# Sequence Variants of a Nanobody Against a Bacterial GIY-YIG Nuclease

The surface covered by the binder lies on a bacterial GIY-YIG nuclease family protein. It comprises β-strand residues and the helices and loops around them, and it mixes aromatic and aliphatic side chains with polar and acidic ones.

Target sequence: MDGYYVYILASRRHGTLYVGVTNDLIRRVYEHREKLLKSFTSRHDVTRLVYFETFDDPLSAITREKQIKGWKRDYKVNIIEQSNPYWTDLYPTLV

Starting nanobody (VHH) sequence: ELQLVESGGGLVQAGGSLTVSCAASGFTFRLLSIGWSRQAPGKERELVAAIVWLGVTKYADTVKGRFTISRDNAKNTLYLQMNSLKPEDTAMYYCAKFRDYFGTEPKYWGQGTQVTVSG

In silico complex, binder last:
């Protein structure tokens, strides 16, 4: 087991955001990008991976996902921009 | 499970250089936010340097300009090049995995590698 991930997808720089949690980041983002899920992200083209965090256990990851989902938009933008100021798509660097 | 093994510590004279290494296994290395912390006798552990998934680096002010963190994803190895060493740099150096770039709660400490700067 590689771990657990909380991630943020964006439609574009400063665009629509989606926060998710998974145990397989590469596969889950691939599924969003290929629109293999009937979801908010497929309807709004929210497919750019702009941020993620790693966790050793699922409860910590789920707790963190809920925390981030509850943040004001400015807080989400702030954590993205501290490490990824240009909102570069991280997915190509992972495959 | 993630394992972190530090090596390369030793005794060095003030003004000298030393590289410490951290071999990582049990996790997909390119997904790690990973770095170095240190603890001197009688002091709290402090972040020295970290490197994250875009190659973005963070350094403590006390080492900026003297230390360089790097990673080799093909070898699953993290490095810390330490130049212009001072006696104040004497500490046990630990490789650590961070949850995110802001890694205030690092995990998976190895046993560390001792760096001692004399003079």
């Amino acid at each position: 087991m590689d771990g657990y991930y909380v991630y943020i997808l964006a439609s574009r720089r400063h665009g629509t955001l989606y926060v998710g949690v998974t145990n397989d980041l590469i596969r889950r983002v691939y599924e969003h990008r290929e629109k293999l899920l009937k979801s908010f992200t497929s309807r709004h083209d929210v497919t750019r991976l702009v941020y993620f965090e790693t966790f050793d256990d699922p409860l910590s990851a789920i707790t963190r996902e809920k925390q981030i989902k509850g943040w004001k938009r400015d807080y989400k933008v702030n954590i993205i921009e501290q490490s990824n100021p240009y909102w570069t798509d991280l997915y190509p660097t992972l495959v | 499970e993630l394992q972190l093994v530090e090596s390369g510590g030793g005794l060095v004279q003030a003004g000298g250089s030393l590289t410490v290494s951290c071999a990582a296994s049990g996790f997909t290395f390119r997904l790690l936010s990973i770095g170095w912390s240190r603890q001197a006798p009688g002091k709290e552990r402090e972040l020295v340097a970290a490197i994250v998934w875009l190659g973005v680096t963070k350094y403590a002010d006390t080492v900026k300009g003297r230390f360089t963190i790097s990673r080799d994803n093909a070898k699953n190895t993290l490095y810390l090049q330490m130049n212009s060493l001072k006696p104040e740099d004497t500490a046990m150096y630990y490789c650590a995995k961070f949850r995110d770039y802001f890694g205030t709660e690092p995990k998976y400490w190895g046993q560390g590698t001792q760096v001692t700067v004399s003079g």

All structures and binding outcomes here are computed predictions, not experimental measurements. Numbering is sequential along each chain and follows no antibody scheme. Each trial mutates the running best, initially the starting nanobody, in its binding loops (CDR1 to CDR3).

## 1. Y101P

Binder Y101, in CDR3, has no assignable contacts because the starting design cannot be placed reliably on the target. With Y101P, predicted affinity falls. The mutant's placement is also uncertain, leaving the loss unexplained.

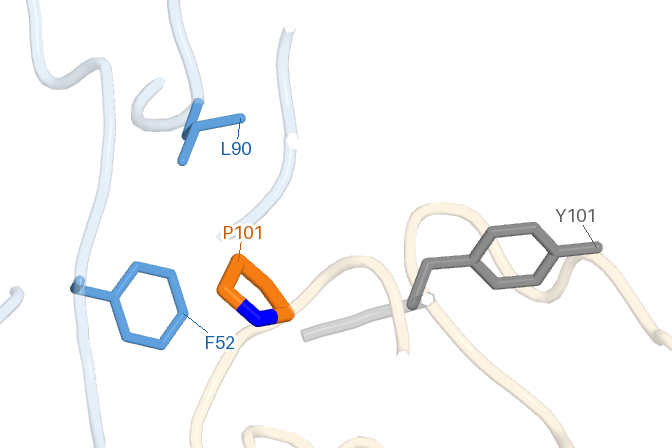
Y101P near target F52 and L90, with the old binder laid onto the new pose, the old side chain gray, the new one orange and target residues blue. The close-ups each come from a single predicted structure, whose polar contacts are dashed; a bond that most other predictions lack is treated as absent in the text.

## 2. K97I/F98N

K97I/F98N removes a charge and an aromatic ring from CDR3, neither with known partners. The mutant's predicted binding is roughly preserved. Its pose remains unresolved, and the starting design is kept.

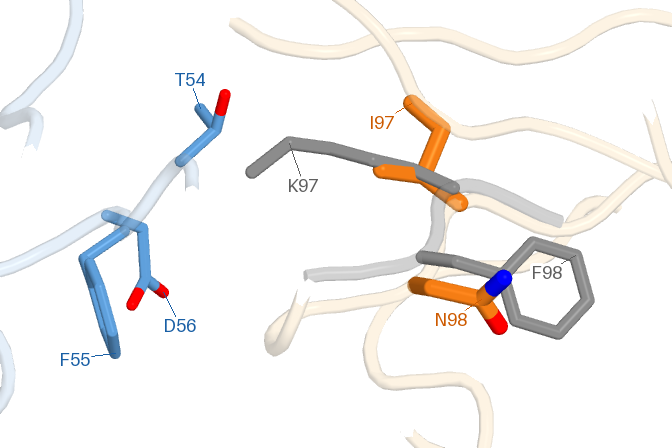
K97I/F98N beside target T54, F55 and D56.

## 3. F27N/L54H

Polar residues replace binder F27 in CDR1 and L54 in CDR2, whose contacts are undefined. For F27N/L54H, computed binding is lower. Lost hydrophobic surface may matter, but there is no reliable pose and neither mutation is isolated.

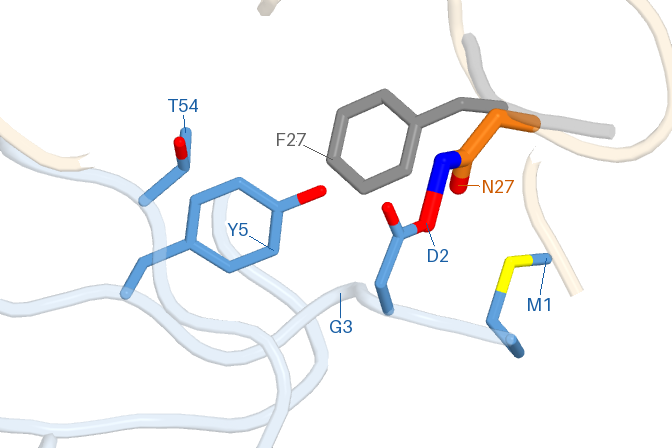
F27N near target G3, Y5 and T54.

## 4. F27Y/F98R

F27Y/F98R adds a hydroxyl to CDR1 and a charge to CDR3, replacing phenylalanines with no established partners. With this pair, modelled affinity falls. The complex is too uncertain to suggest a cause.

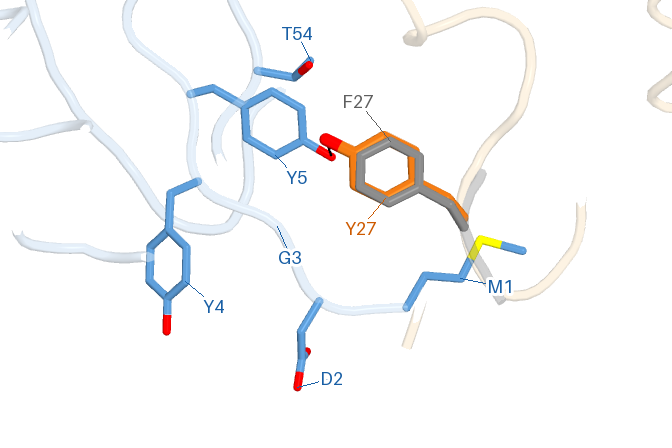
F27Y near target Y4, Y5 and T54.

## 5. L31I

L31I moves a side-chain branch closer to the CDR1 backbone, at a position whose contacts are unresolved. The mutant's predicted binding is diminished. Shape may matter here, although no dependable structure confirms this.

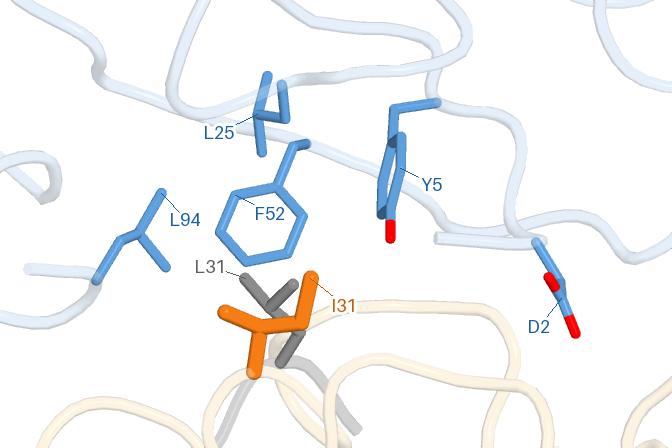
L31I among target Y5, F52 and L94.

## 6. F27M

A flexible methionine replaces the ring of binder F27, whose partners are undetermined. For F27M, expected binding is about steady. No pose emerges, but the position apparently tolerates another hydrophobic residue. The starting design remains the running best.

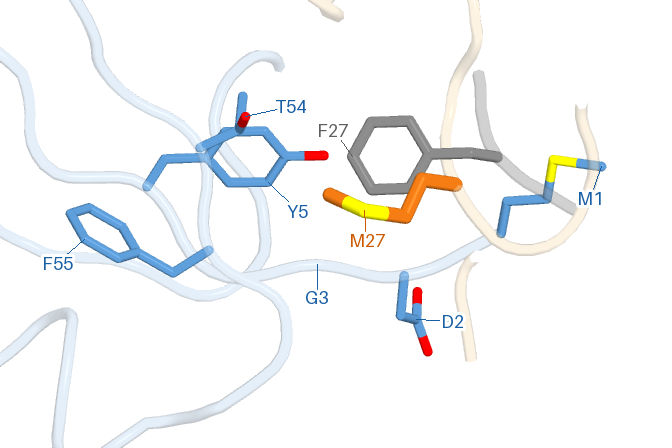
F27M near target Y5, T54 and F55.

## 7. K107D

K107D reverses a charge in CDR3, where the lysine has no assignable contacts. With K107D, predicted affinity rises, and the mutation is carried forward. The binder now adopts a defined pose, although D107 only grazes target T54. So slight a contact does not explain the gain, which may arise indirectly through loop conformation.

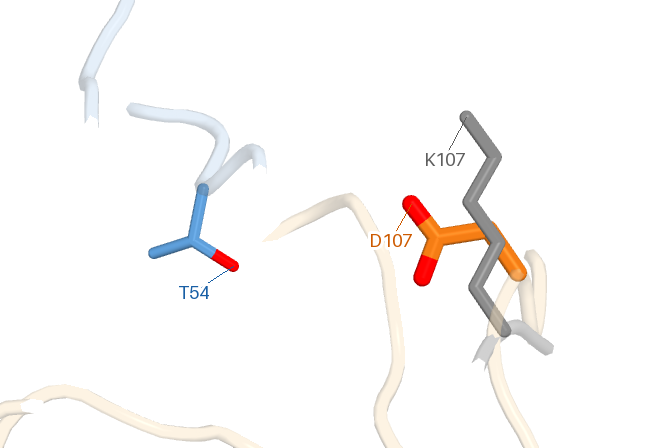
K107D beside target T54, with the old binder laid onto the new pose.

## 8. V52N

Binder V52, in CDR2, makes no persistent contact with the target. In the V52N mutant, predicted binding is diminished. N52 merely brushes target S83. Binder L31 moves from target I26 to F52, and binder L54 gains packing on target L90. Backbone hydrogen bonds from binder F98 and Y101 to target T54 and F52 disappear, while binder D100 approaches the like-charged target E53. These CDR3 changes plausibly outweigh the new packing.

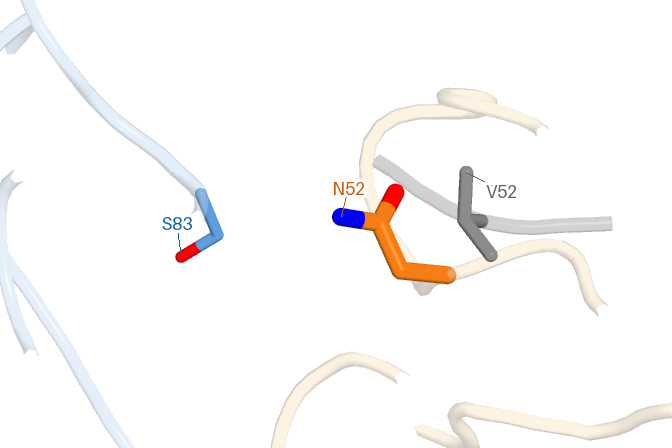
V52N beside target S83.

## 9. Y108H

Binder Y108, in CDR3, has no stable partner on the target. For Y108H, computed binding is essentially steady, and tyrosine is retained. H108 forms a hydrogen bond with target D56, which perhaps only repays the cost of displacing water.

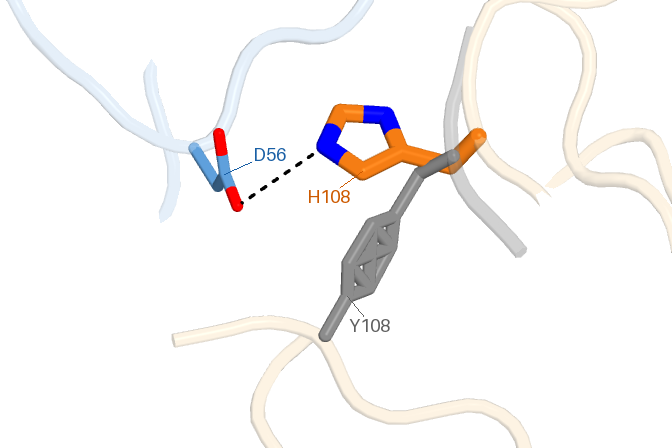
Y108H beside target D56.

## 10. F27W/Y101P

In the running best, F27 rests against target G3, Y5 and T54. Binder Y101 contacts target F52 and L90 and shares a backbone hydrogen bond with F52. With F27W/Y101P, predicted affinity rises sharply, and both mutations are carried forward.

W27 keeps the phenylalanine's contacts, reaches target F55 and D56, and hydrogen-bonds to target Y5. Binder P101 and W53 now lie against target Y51 and S83, and binder R30 against target L94. Binder L54 leaves target T93, and binder R99 loses its packing and salt bridge with target E53. The larger ring and a stiffer CDR3 may both contribute. Since Y101P alone fares worse in trial 1, any benefit from proline seems to depend on context.

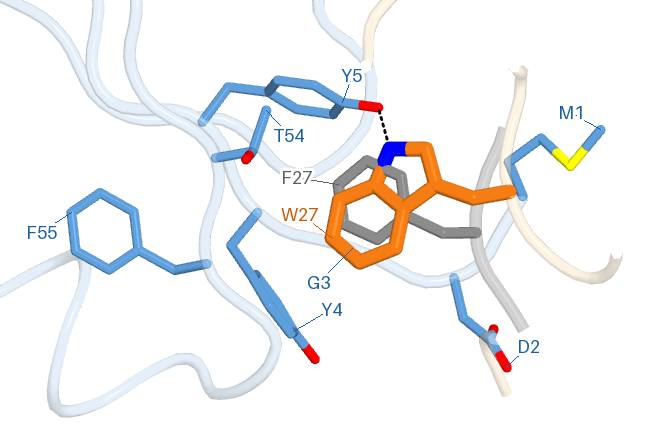
F27W near target G3, Y5, T54 and F55.

## 11. R30Q

Binder R30, in CDR1, lies against target L94 and hydrogen-bonds to its backbone. In the R30Q mutant, modelled binding is greatly diminished. Q30 keeps the bond but loses the packing. New contacts form with target G3, Y5 and D56, yet binder W27 loses its bond to Y5 and its packing on T54 and F55. Arginine's length probably helps hold CDR1 in position.

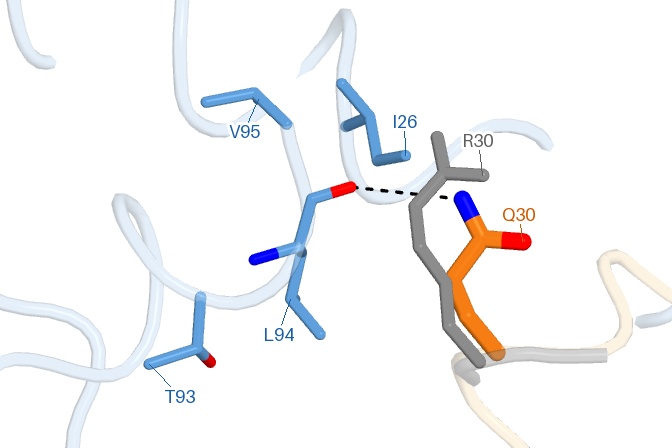
R30Q near target I26, T93, L94 and V95.

## 12. W27F/W53L

Binder W27 covers the patch around target Y5 and T54. Binder W53, in CDR2, contacts target Y51, F52, S83, N84 and L90 and bonds to the F52 backbone. For W27F/W53L, predicted binding is about steady, so both tryptophans stay.

The smaller residues cover less surface and lose the tryptophans' hydrogen bonds. Binder R30 and F102 also lose packing, while binder R99 switches its salt bridge from target D57 to E53, nearing target R64. The contacts do not readily explain this tolerance.

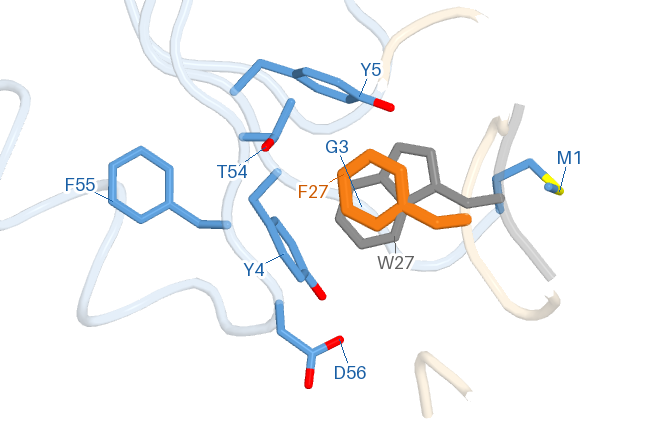
W27F near target G3, Y5, T54, F55 and D56.

## 13. V52N

V52N now enters a binder carrying F27W/Y101P, where V52 still lacks a lasting contact. With V52N, expected affinity rises, and the mutation joins the running best. N52 hydrogen-bonds to the backbone of target S83, while binder W53 leaves target N84. Comparison with trial 8 suggests that asparagine helps only when the surrounding loops let its amide form this bond.

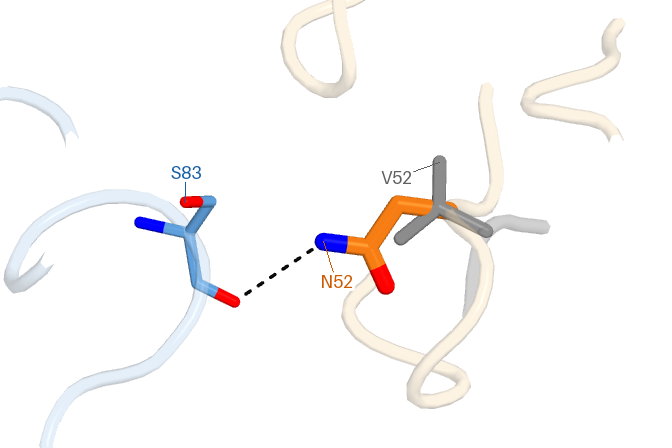
V52N beside target S83.

## 14. P101N

Binder P101 sits against target Y51 and S83. In the P101N mutant, predicted binding is strongly diminished. N101 still touches Y51 and hydrogen-bonds to S83, but the neighbouring binder F102 loses its packing on Y51. In this background, proline's constrained backbone may serve to position F102.

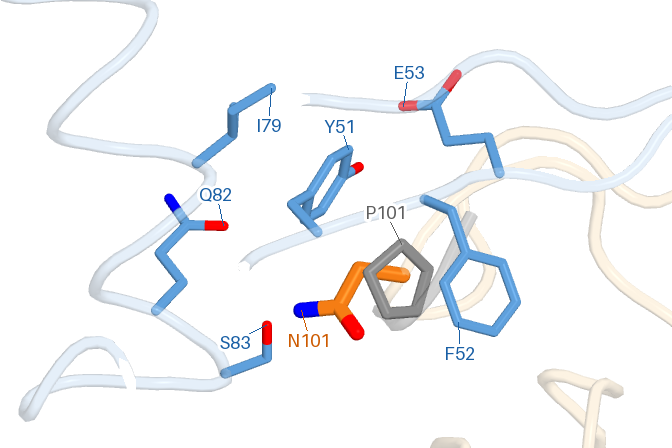
P101N near target Y51, I79, Q82 and S83.

## 15. G26P

Binder G26, in CDR1, lightly touches target M1 and D2. For G26P, computed binding is much lower. P26 makes no lasting contact, and binder W27 loses its hydrogen bond to target Y5. Glycine probably permits a backbone shape that proline cannot adopt.

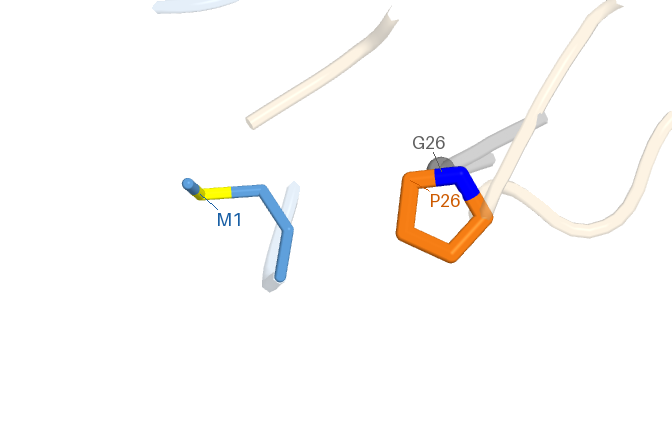
G26P beside target M1.

## 16. P101H

Histidine replaces the CDR3 proline that contacts target Y51 and S83. With P101H, predicted affinity falls steeply. H101 keeps only S83, and binder F102 loses its packing on target Y51, I79 and Q82. As in trial 14, the likely cost is disturbance of the neighbouring ring.

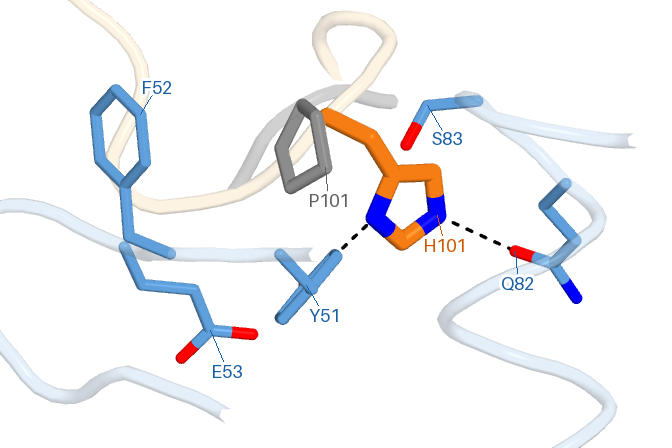
P101H near target Y51, Q82 and S83.

## What the target wants from a binder

The best design overall is F27W/V52N/Y101P/K107D, with a confidently modelled interface and far better predicted binding than the start.

Final sequence: ELQLVESGGGLVQAGGSLTVSCAASGWTFRLLSIGWSRQAPGKERELVAAINWLGVTKYADTVKGRFTISRDNAKNTLYLQMNSLKPEDTAMYYCAKFRDPFGTEPDYWGQGTQVTVSG

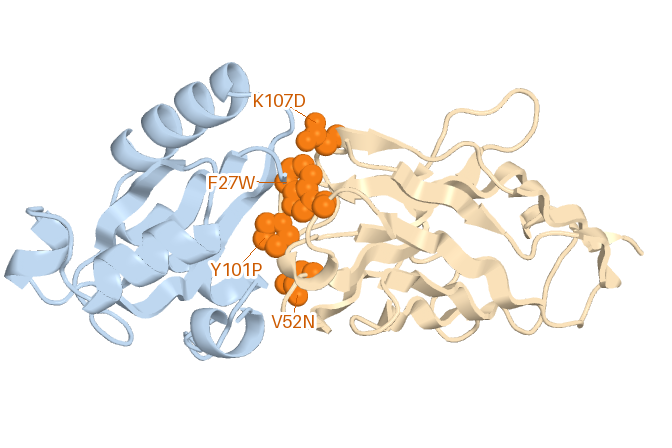
The whole final complex, with the target pale blue, the binder pale orange and side chains that differ from the start as orange spheres.

In CDR1, the predictions favor an aromatic residue at position 27 against target Y5 and T54, though not necessarily tryptophan. They also favor a flexible G26, a long R30 reaching target T93 and L94, and leucine at 31 against target Y5, F52 and L94. In CDR2, hydrophobic residues at 53 and 54 cover target L90, and N52 is favored when it can bond to the target S83 backbone.

In CDR3, K97 and the backbones of F98 and R99 hydrogen-bond to target T54, and R99 pairs with target D57. Binder P101 and F102 present nonpolar rings to target Y51 and S83. Aspartate is favored over lysine at 107, where it ultimately bonds to the target D56 backbone despite their like charges.

Within this interface, the predictions disfavor proline at binder position 26, glutamine at 30, and asparagine or histidine at 101. Each of these costs a nearby aromatic residue some of its contacts, so a substitution is best judged by its effect on the whole loop.